# Side-chain changes at a nanobody interface with a glyoxalase family protein

The target was a glyoxalase/bleomycin resistance/dioxygenase family protein from *Mageeibacillus indolicus*.

Target sequence: MNMKPIVLDAIVLDSPDVRLLTEFYARLLSWKIDFINDETCGRVSSPNGGCKILIQLNKIYERPIWPEQKQSQQQQAHLDFELQNQEEMKIAIQHALGCGATMAKEQFGYNKSKQAYSWVTLIDPVGHPFCFVIW

Starting nanobody, numbered sequentially along the chain: QVQLVESGGGLVQPGRSLRLSCAASGYTSSFNYMAWYRQAPGKQRELVASIIVEEFTLYADSVKGRFTISRDNGKNTVYLQMNSLKPEDTAVYYCNVNGEDYWGQGTQVTVSS

Here is the predicted structure of the unmutated complex.
Amino acid sequence: MNMKPIVLDAIVLDSPDVRLLTEFYARLLSWKIDFINDETCGRVSSPNGGCKILIQLNKIYERPIWPEQKQSQQQQAHLDFELQNQEEMKIAIQHALGCGATMAKEQFGYNKSKQAYSWVTLIDPVGHPFCFVIW
Amino acid sequence: QVQLVESGGGLVQPGRSLRLSCAASGYTSSFNYMAWYRQAPGKQRELVASIIVEEFTLYADSVKGRFTISRDNGKNTVYLQMNSLKPEDTAVYYCNVNGEDYWGQGTQVTVSS
């Protein structure tokens, strides 16, 4: 007996401010806000379907530290958003900063021989790392 | 704590050039994003140019071909070479690092006949 494939419905991110982070990802990704319930839960979805992003209130939230350090709050997962080329990457980085992201202080995705980024790591407004990637 | 010190502004005639410098201190790691913004009286601060690492540059349409952003290798200093200055370039110029909300005093650029 084989199980049918199960759909990955959503990734859930903790936030000390649900509206802030829900609005951030909607603007960042040009996705729609499905709801923001009493500031405890929010969801954004792509007009093209697929996995959703949920934002869940954490009242005792501690900002993660990346790159990882001993005895600090470490990120456990992050999101990769695929882009098509280096010009799109430049535009996306500046767009993300305008939305409230910051550049991660360490970058490991630069390919010196190609003089191009395979990925760039940014920090969302509440400290989750995420990447723009070109594969 | 981060400190940003902008310099190199001044009063110049249209068509002339200026070179701005920004020294960043108080960081414990290198910067991977450095940028110049400007703010004219009564207007919002706007991006002029940005550089990621040493070669990944972006410019506002209004300055393309006239302004060049650069940085020193291994130093936390960013430059803005401003050629063919126009009265519309008159503003206080600020540098920014990593998109973070730290700002210095800025340096005034005035382009007037």
């Amino acid at each position: 007996m084989n199980m049918k494939p199960i759909v990955l419905d959503a990734i859930v991110l903790d936030s000390p401010d649900v509206r802030l982070l829900t609005e951030f990802y909607a603007r960042l990704l040009s996705w729609k806000i499905d709801f923001i319930n009493d500031e405890t839960c929010g969801r954004v979805s792509s007009p093209n379907g697929g996995c959703k992003i949920l934002i869940q209130l954490n009242k005792i939230y501690e900002r993660p530290i990346w790159p990882e350090q001993k005895q600090s709050q470490q990120q456990q997962a992050h999101l990769d958003f695929e882009l098509q080329n280096q010009e799109e990457m430049k535009i996306a980085i500046q767009h993300a900063l305008g939305c409230g992201a910051t550049m991660a202080k360490e970058q490991f995705g630069y390919n010196k021989s190609k003089q191009a980024y395979s990925w760039v790591t940014l920090i969302d407004p509440v400290g989750h790392p995420f990447c723009f990637v070109i594969w | 704590q981060v400190q940003l010190v902008e310099s190199g502004g001044g009063l110049v005639q249209p068509g002339r050039s200026l070179r701005l410098s920004c020294a960043a201190s108080g960081y414990t790691s290198s910067f991977n994003y450095m940028a110049w913004y400007r703010q004219a009286p009564g207007k919002q601060r706007e991006l002029v140019a940005s550089i990621i690492v040493e070669e990944f540059t972006l410019y506002a349409d209004s300055v393309k071909g006239r302004f060049t952003i650069s940085r020193d290798n291994g130093k936390n200093t960013v430059y803005l070479q401003m050629n063919s200055l126009k009265p519309e370039d008159t503003a206080v110029y600020y540098c920014n690092v990593n998109g973070e909300d730290y700002w210095g005093q800025g340096t005034q650029v005035t382009v007037s006949s």

None of these binders was made or assayed, and all structures and binding effects are predictions.

## The target helix and its neighbouring loop

Trial 1 combined F56E and L58H in CDR2. The binder's Phe56 lay against target residues Gln86, Met89, Lys90 and Tyr117, while its Leu58 touched the target's Gln94. Predicted affinity decreased, and the starting design remained the template, the running best on which each trial was built. The variant could not be placed reliably on the target. A carboxylate may have been a poor substitute for a well-packed ring, although either swap could have been responsible.

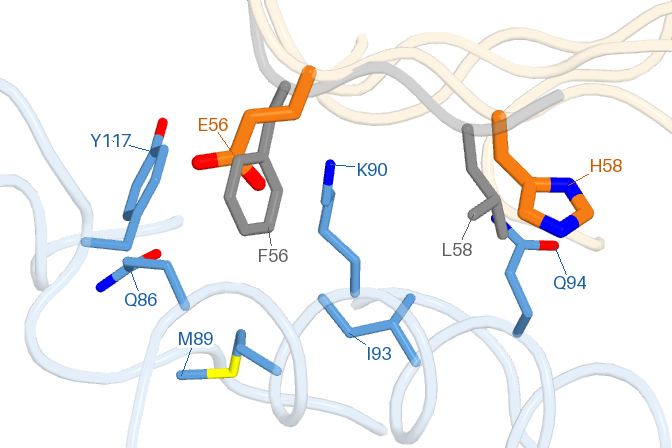
F56E and L58H near target Gln86, Lys90, Gln94 and Tyr117, with old side chains gray, new ones orange and target residues blue. Dashes in these pictures mark polar contacts in a single prediction; the text follows the consensus of the predictions, so the two can differ.

In trial 2, S50N and G99Q enlarged two binder residues: Ser50, which grazed target Gln94, and Gly99, which grazed target Leu97, Ala101 and Thr102. Predicted affinity was essentially unchanged, so neither swap was kept. Asn50 hydrogen-bonded to target Gln94, and Gln99 rested on target Leu97 and Thr102 while bonding to the backbone of Ala101 and Met103. However, the binder's Tyr33 and Tyr37 lost their hydrogen bonds to Gln94, which perhaps cancelled the gains.

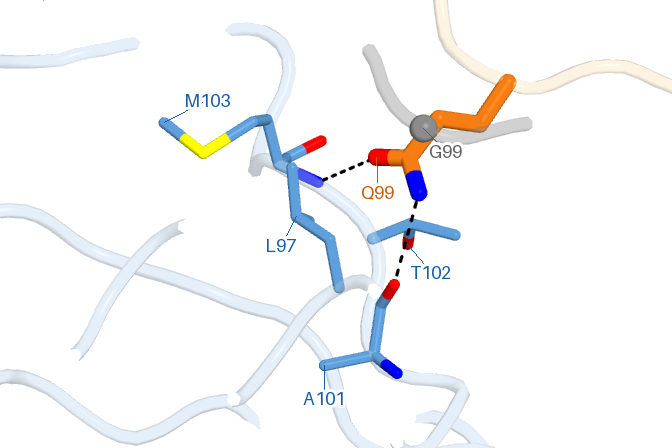
G99Q beside target Leu97, Ala101, Thr102 and Met103.

Trial 3 paired Y33N with E100D. Tyr33 of CDR1 hydrogen-bonded to target Gln94 and lay against Leu97 and Met103, and Glu100 of CDR3 touched target Thr102. The pair decreased predicted affinity and was dropped. No dependable model of the complex emerged, but asparagine probably could not cover the nonpolar surface that the tyrosine ring had reached. The shorter acid at position 100 may also have contributed.

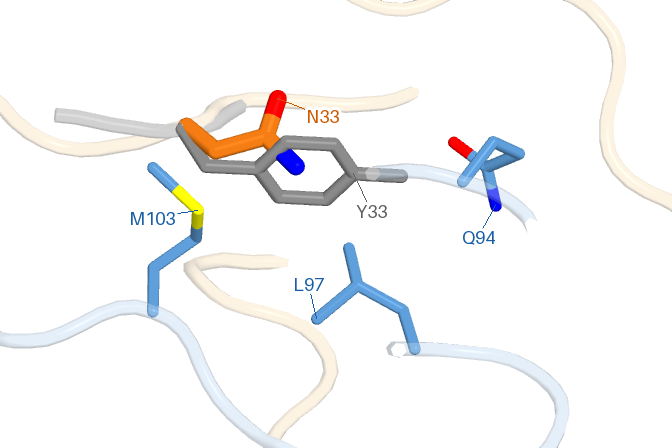
Y33N, overlaid on the template's pose, with target Gln94, Leu97 and Met103.

The swaps of trial 4 were V53M and F56Y. The binder's Val53 touched only target Tyr117, which its Phe56 also contacted, along with Gln86, Met89 and Lys90 of the target helix. Predicted affinity increased, and both swaps entered the template. Met53 reached target Met103, Gln107 and Val120 as well as Tyr117. Tyr56 gave up Tyr117 but kept the helix contacts and added a hydrogen bond to Gln86, while the binder's Asn32 gained one to the backbone of target Ala104. Flexible methionine plausibly filled space beyond the reach of valine, and tyrosine added a polar group without sacrificing the ring. Their separate contributions were not resolved.

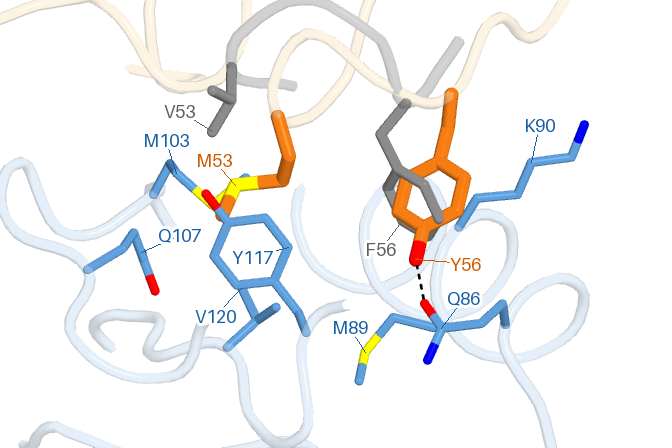
F56Y and V53M among target Gln86, Met89, Lys90, Met103, Gln107, Tyr117 and Val120.

## The target loop around Lys105

Trial 5 introduced S29I and N98Q. Ser29 of CDR1 brushed target Lys105, and Asn98 of CDR3 lay against target Met103, joined to it by a hydrogen bond between backbones. There was no appreciable change in predicted affinity, and the template stood. Ile29 made fuller contact with Lys105, and Gln98 reproduced the interactions of asparagine, as might be expected of a similar amide held through its main chain.

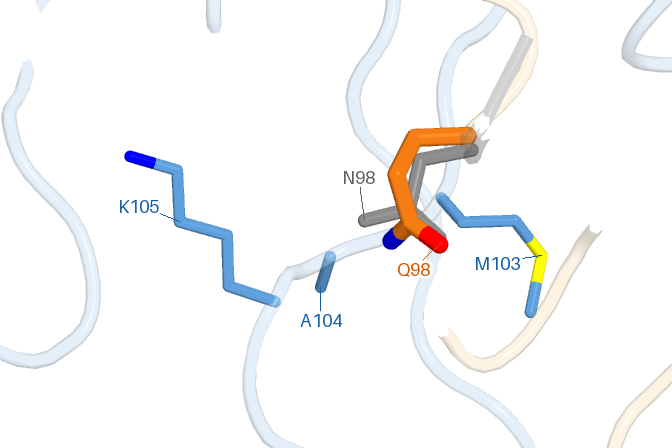
N98Q alongside target Met103, Ala104 and Lys105.

Y27N and N32L, both in CDR1, made up trial 6. Tyr27 rested on target Lys105, while Asn32 touched target Met103 and Gln107 and hydrogen-bonded to the backbone of Ala104 and Lys105. Predicted affinity decreased, and the swaps were discarded. Asn27 made no lasting contact. Leu32 touched target Met103, Gln107 and Tyr117, but its hydrocarbon side chain could form no hydrogen bonds. The binder's Met53 also shifted from target Met103, Gln107 and Val120 toward Met89 and Ile93. Together, these changes suggested a looser hold on the target loop.

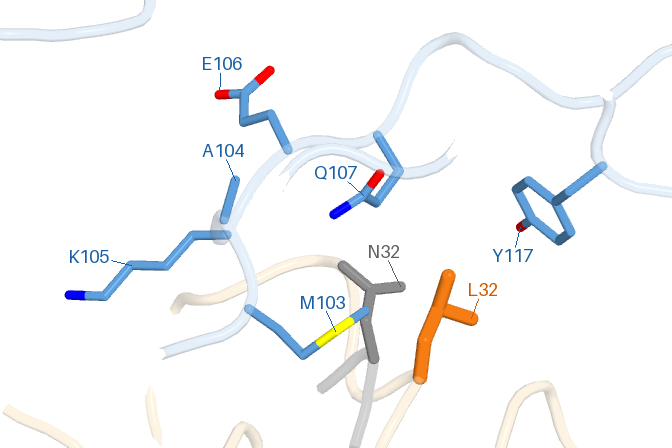
N32L with target residues Met103 to Gln107 and Tyr117.

Trial 7 tested Y33M with M53T. The binder's Tyr33 spanned target Gln94, Leu97 and Met103, and its Met53 contacted target Met103, Gln107, Tyr117 and Val120. A large decrease in predicted affinity followed, leaving the template as it was. The binding geometry was uncertain, but removing the ring and shortening residue 53 together may have stripped too much packing from around Met103.

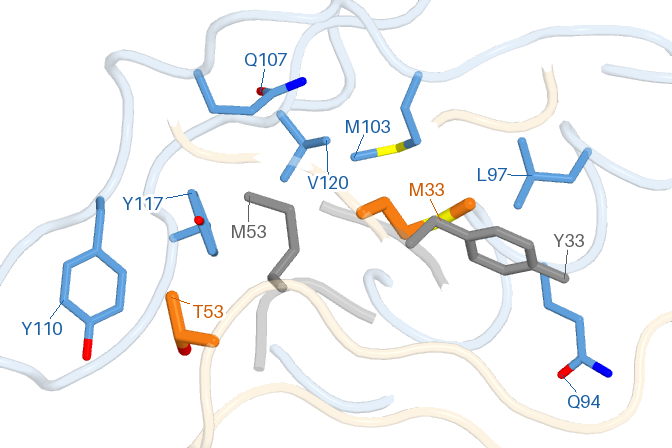
Y33M and M53T near target Gln94, Leu97, Met103, Gln107, Tyr117 and Val120.

In trial 8, S29W alone replaced the binder serine that skimmed target Lys105. Predicted affinity stayed about level, and the swap was not adopted. Trp29 settled against Lys105, as isoleucine had, so extra contact from this position appeared to be worth little.

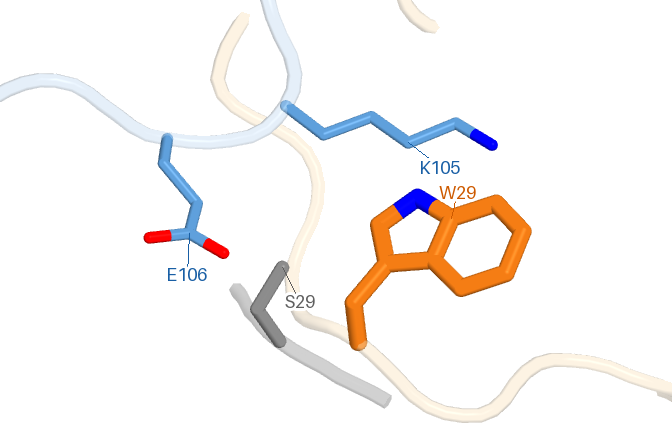
S29W next to target Lys105 and Glu106.

## The surface between Lys90 and Tyr117

Trial 9 joined T57D to G99F. The binder's Thr57 formed a backbone hydrogen bond with target Lys90, and its Gly99 lay just within reach of target Leu97, Ala101 and Thr102. Predicted affinity decreased sharply, and the template was retained. With no trustworthy structure, the cause remained open. A rigid phenyl ring may not have fitted where flexible glutamine had been tolerated, or aspartate may have disturbed CDR2.

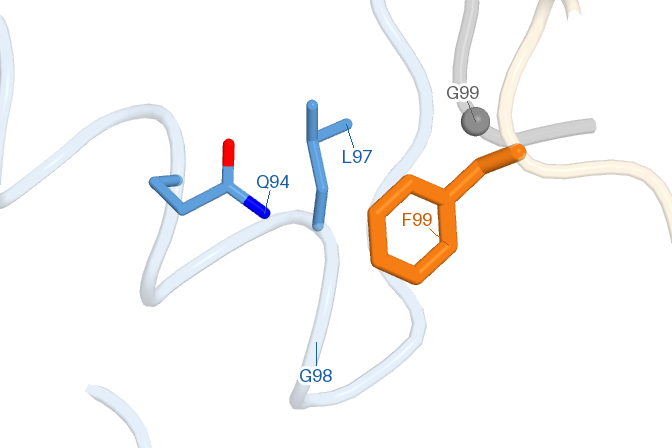
G99F beside target Gln94, Leu97 and Gly98.

Trial 10 made the single swap M53A, at the binder methionine that touched target Met103, Gln107, Tyr117 and Val120. This greatly decreased predicted affinity, so methionine stayed. The variant yielded no reliable pose, but the isolated swap indicated that this template depended on the long side chain, probably for packing that a methyl group could not supply.

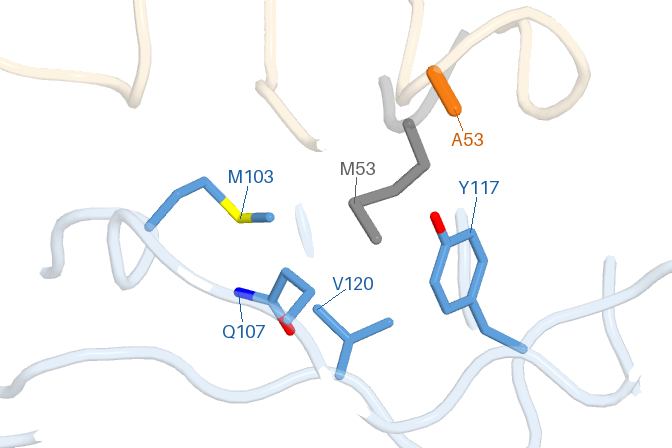
M53A with target Met103, Gln107, Tyr117 and Val120.

S30T and Y33V followed in trial 11. The binder's Ser30 had only marginal contact with target Lys105, whereas its Tyr33 hydrogen-bonded to target Gln94 and covered Leu97 and Met103. Predicted affinity decreased, and neither swap was carried forward. Thr30 had no persistent partner, and Val33 kept Leu97 and Met103 but lost Gln94. The binder's Asn32 also lost its bonds to the target backbone, suggesting that tyrosine may have helped to position its neighbour as well as to engage the helix.

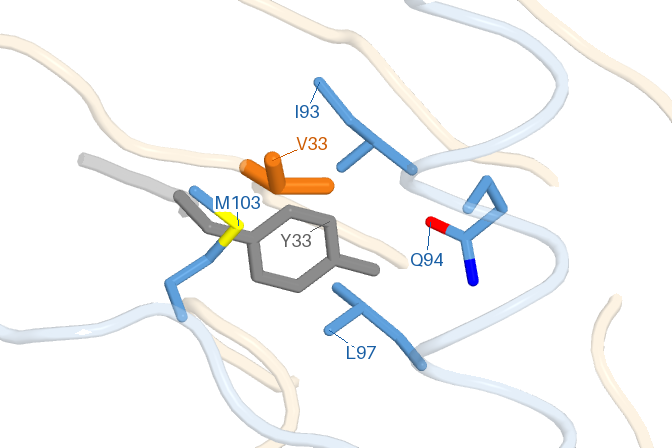
Y33V facing target Ile93, Gln94, Leu97 and Met103.

Trial 12 combined I52L and T57E in CDR2, where Ile52 lay against target Lys90 and Ile93 and Thr57 made its backbone bond to Lys90. The decrease in predicted affinity was large, and the pair was rejected. No credible complex was available to explain it. Both acids tried at position 57 had now accompanied steep losses despite the nearby lysine, although the altered branching at position 52 could also have been responsible here.

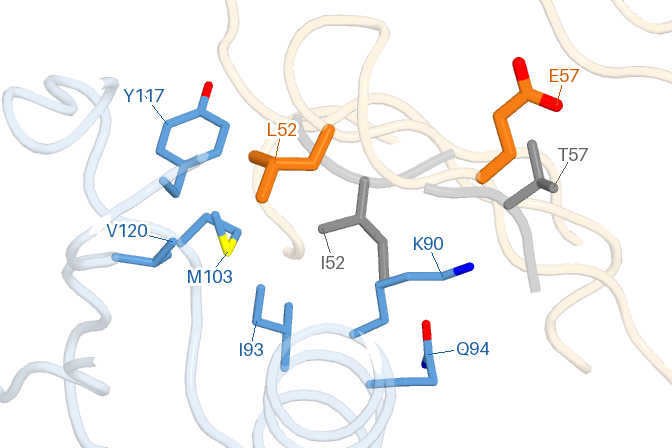
I52L and T57E near target Lys90, Ile93, Gln94 and Tyr117.

## Contacts along the target loop and helix

Trial 13 consisted of N98W, at the CDR3 asparagine that touched target Met103 and paired with its backbone. Predicted affinity increased, and Trp98 became part of the template. The backbone bond survived, the new residue lay against both Met103 and Lys105 of the target, and the binder's Glu100 gained a salt bridge to Lys105. Since glutamine had brought no evident benefit here, the broad indole ring was the likely cause, perhaps by supporting the lysine's aliphatic chain and orienting its charge toward Glu100.

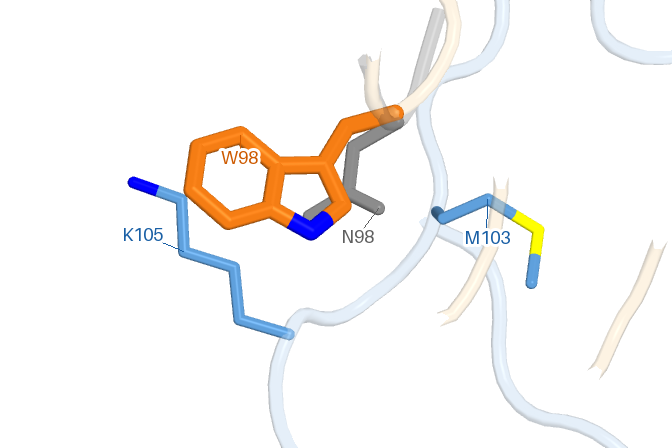
N98W with target Met103 and Lys105.

In trial 14, N32L was paired with E55V. The binder's Asn32 touched target Met103 and bonded to the backbone of Ala104 and Lys105, while its Glu55 had no stable target contact. Predicted affinity decreased steeply, and the template was kept. The variant's placement was uncertain. Leucine at position 32 had again accompanied a loss, possibly because it put nonpolar bulk against polar backbone groups, but it was never tested alone.

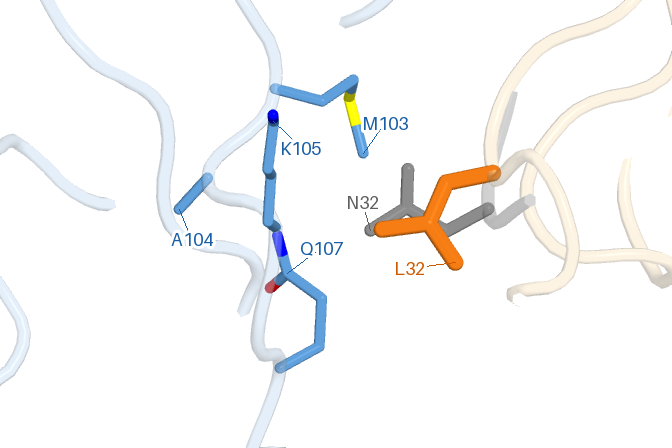
N32L beside target Met103, Ala104, Lys105 and Gln107.

Trial 15 applied N32A and M53G, replacing that same backbone-bonding asparagine and the binder methionine that now touched target Gln107, Tyr117 and Val120. Predicted affinity held roughly steady, and the swaps were not taken up. Ala32 contacted target Gln107, and Gly53 scarcely reached Tyr117. Elsewhere, the binder's Ile52 gained contact with target Met103 and Tyr117, and its Tyr27 bonded to target Glu106, while its Tyr33 and Tyr37 lost their bonds to Gln94. Such repacking may have compensated for the missing side chains, but the contacts did not fully explain the contrast with M53A, which had been tested alone and before Trp98 was present.

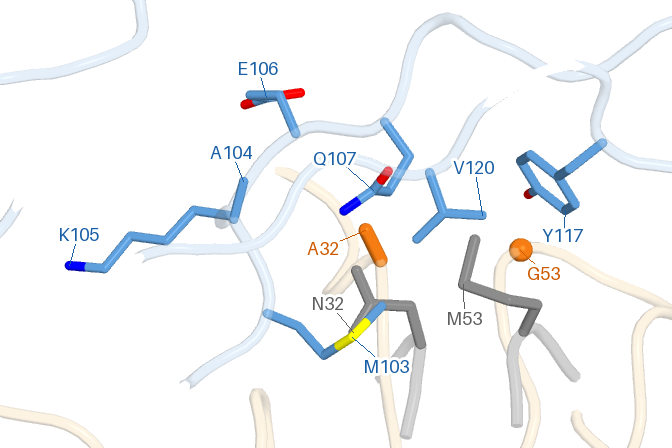
N32A and M53G with target residues Met103 to Gln107, Tyr117 and Val120.

Trial 16 brought together S29G and L58Y. The binder's Ser29 had no consistent contact in this template, and its Leu58 touched Lys90, Ile91 and Gln94 on the target helix. The swaps increased predicted affinity, and both were kept. Gly29 likewise had no steady partner, while Tyr58 lay against target Ile91 and Gln94. The binder's Tyr37 lost its bond to Gln94, and its Ile52 lost contact with Lys90, so the contacts offered no clear explanation. A flat ring may have suited the helix surface, or glycine may have eased the conformation of CDR1.

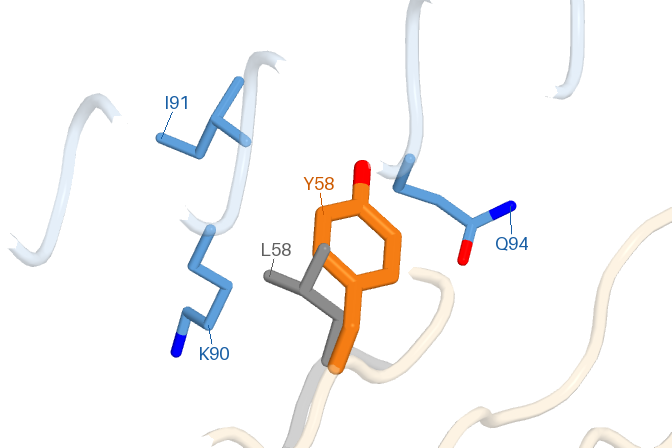
L58Y against target Lys90, Ile91 and Gln94.

## The interface as a whole

The best design came from trial 16 and carried S29G, V53M, F56Y, L58Y and N98W. Its predicted affinity was far higher than that of the starting nanobody, and its interface was modelled with confidence.

Final sequence: QVQLVESGGGLVQPGRSLRLSCAASGYTGSFNYMAWYRQAPGKQRELVASIIMEEYTYYADSVKGRFTISRDNGKNTVYLQMNSLKPEDTAVYYCNVWGEDYWGQGTQVTVSS

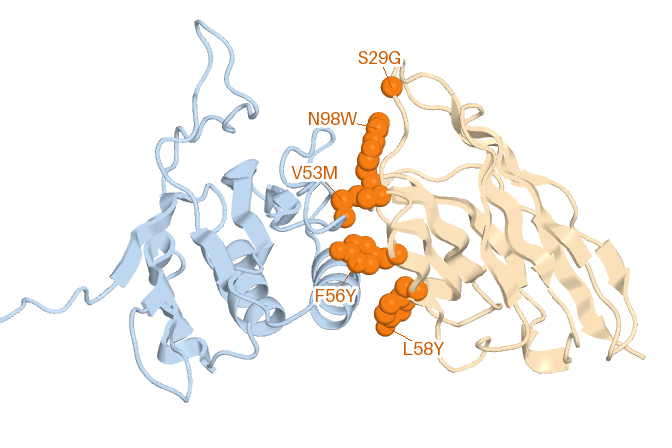
The whole final complex, with the target pale blue, the binder pale orange and side chains that differ from the start shown as orange spheres.

The predictions favored a binder that held both the target helix from Gln86 to Leu97 and the loop from Thr102 to Gln107. Along the helix, they favored aromatic rings with polar tips: binder Tyr56 at target Gln86, Tyr58 at Ile91 and Gln94, and Tyr33 linking Gln94 to Met103. Along the loop, they favored a large aromatic at binder position 98, accompanied by Glu100 near target Lys105, and a small amide at position 32 to meet the backbone. A long, flexible, nonpolar side chain at binder position 53 was the best-supported choice for target Tyr117 and Val120, although glycine was tolerated there alongside Ala32 and Trp98.

Added bulk at binder position 29 brought no predicted gain, and alanine alone at 53 was strongly disfavored. On the less certain evidence of paired swaps, the predictions also favored keeping the rings at 33 and 56 and avoiding leucine at 32, acids at 57 and phenylalanine at 99.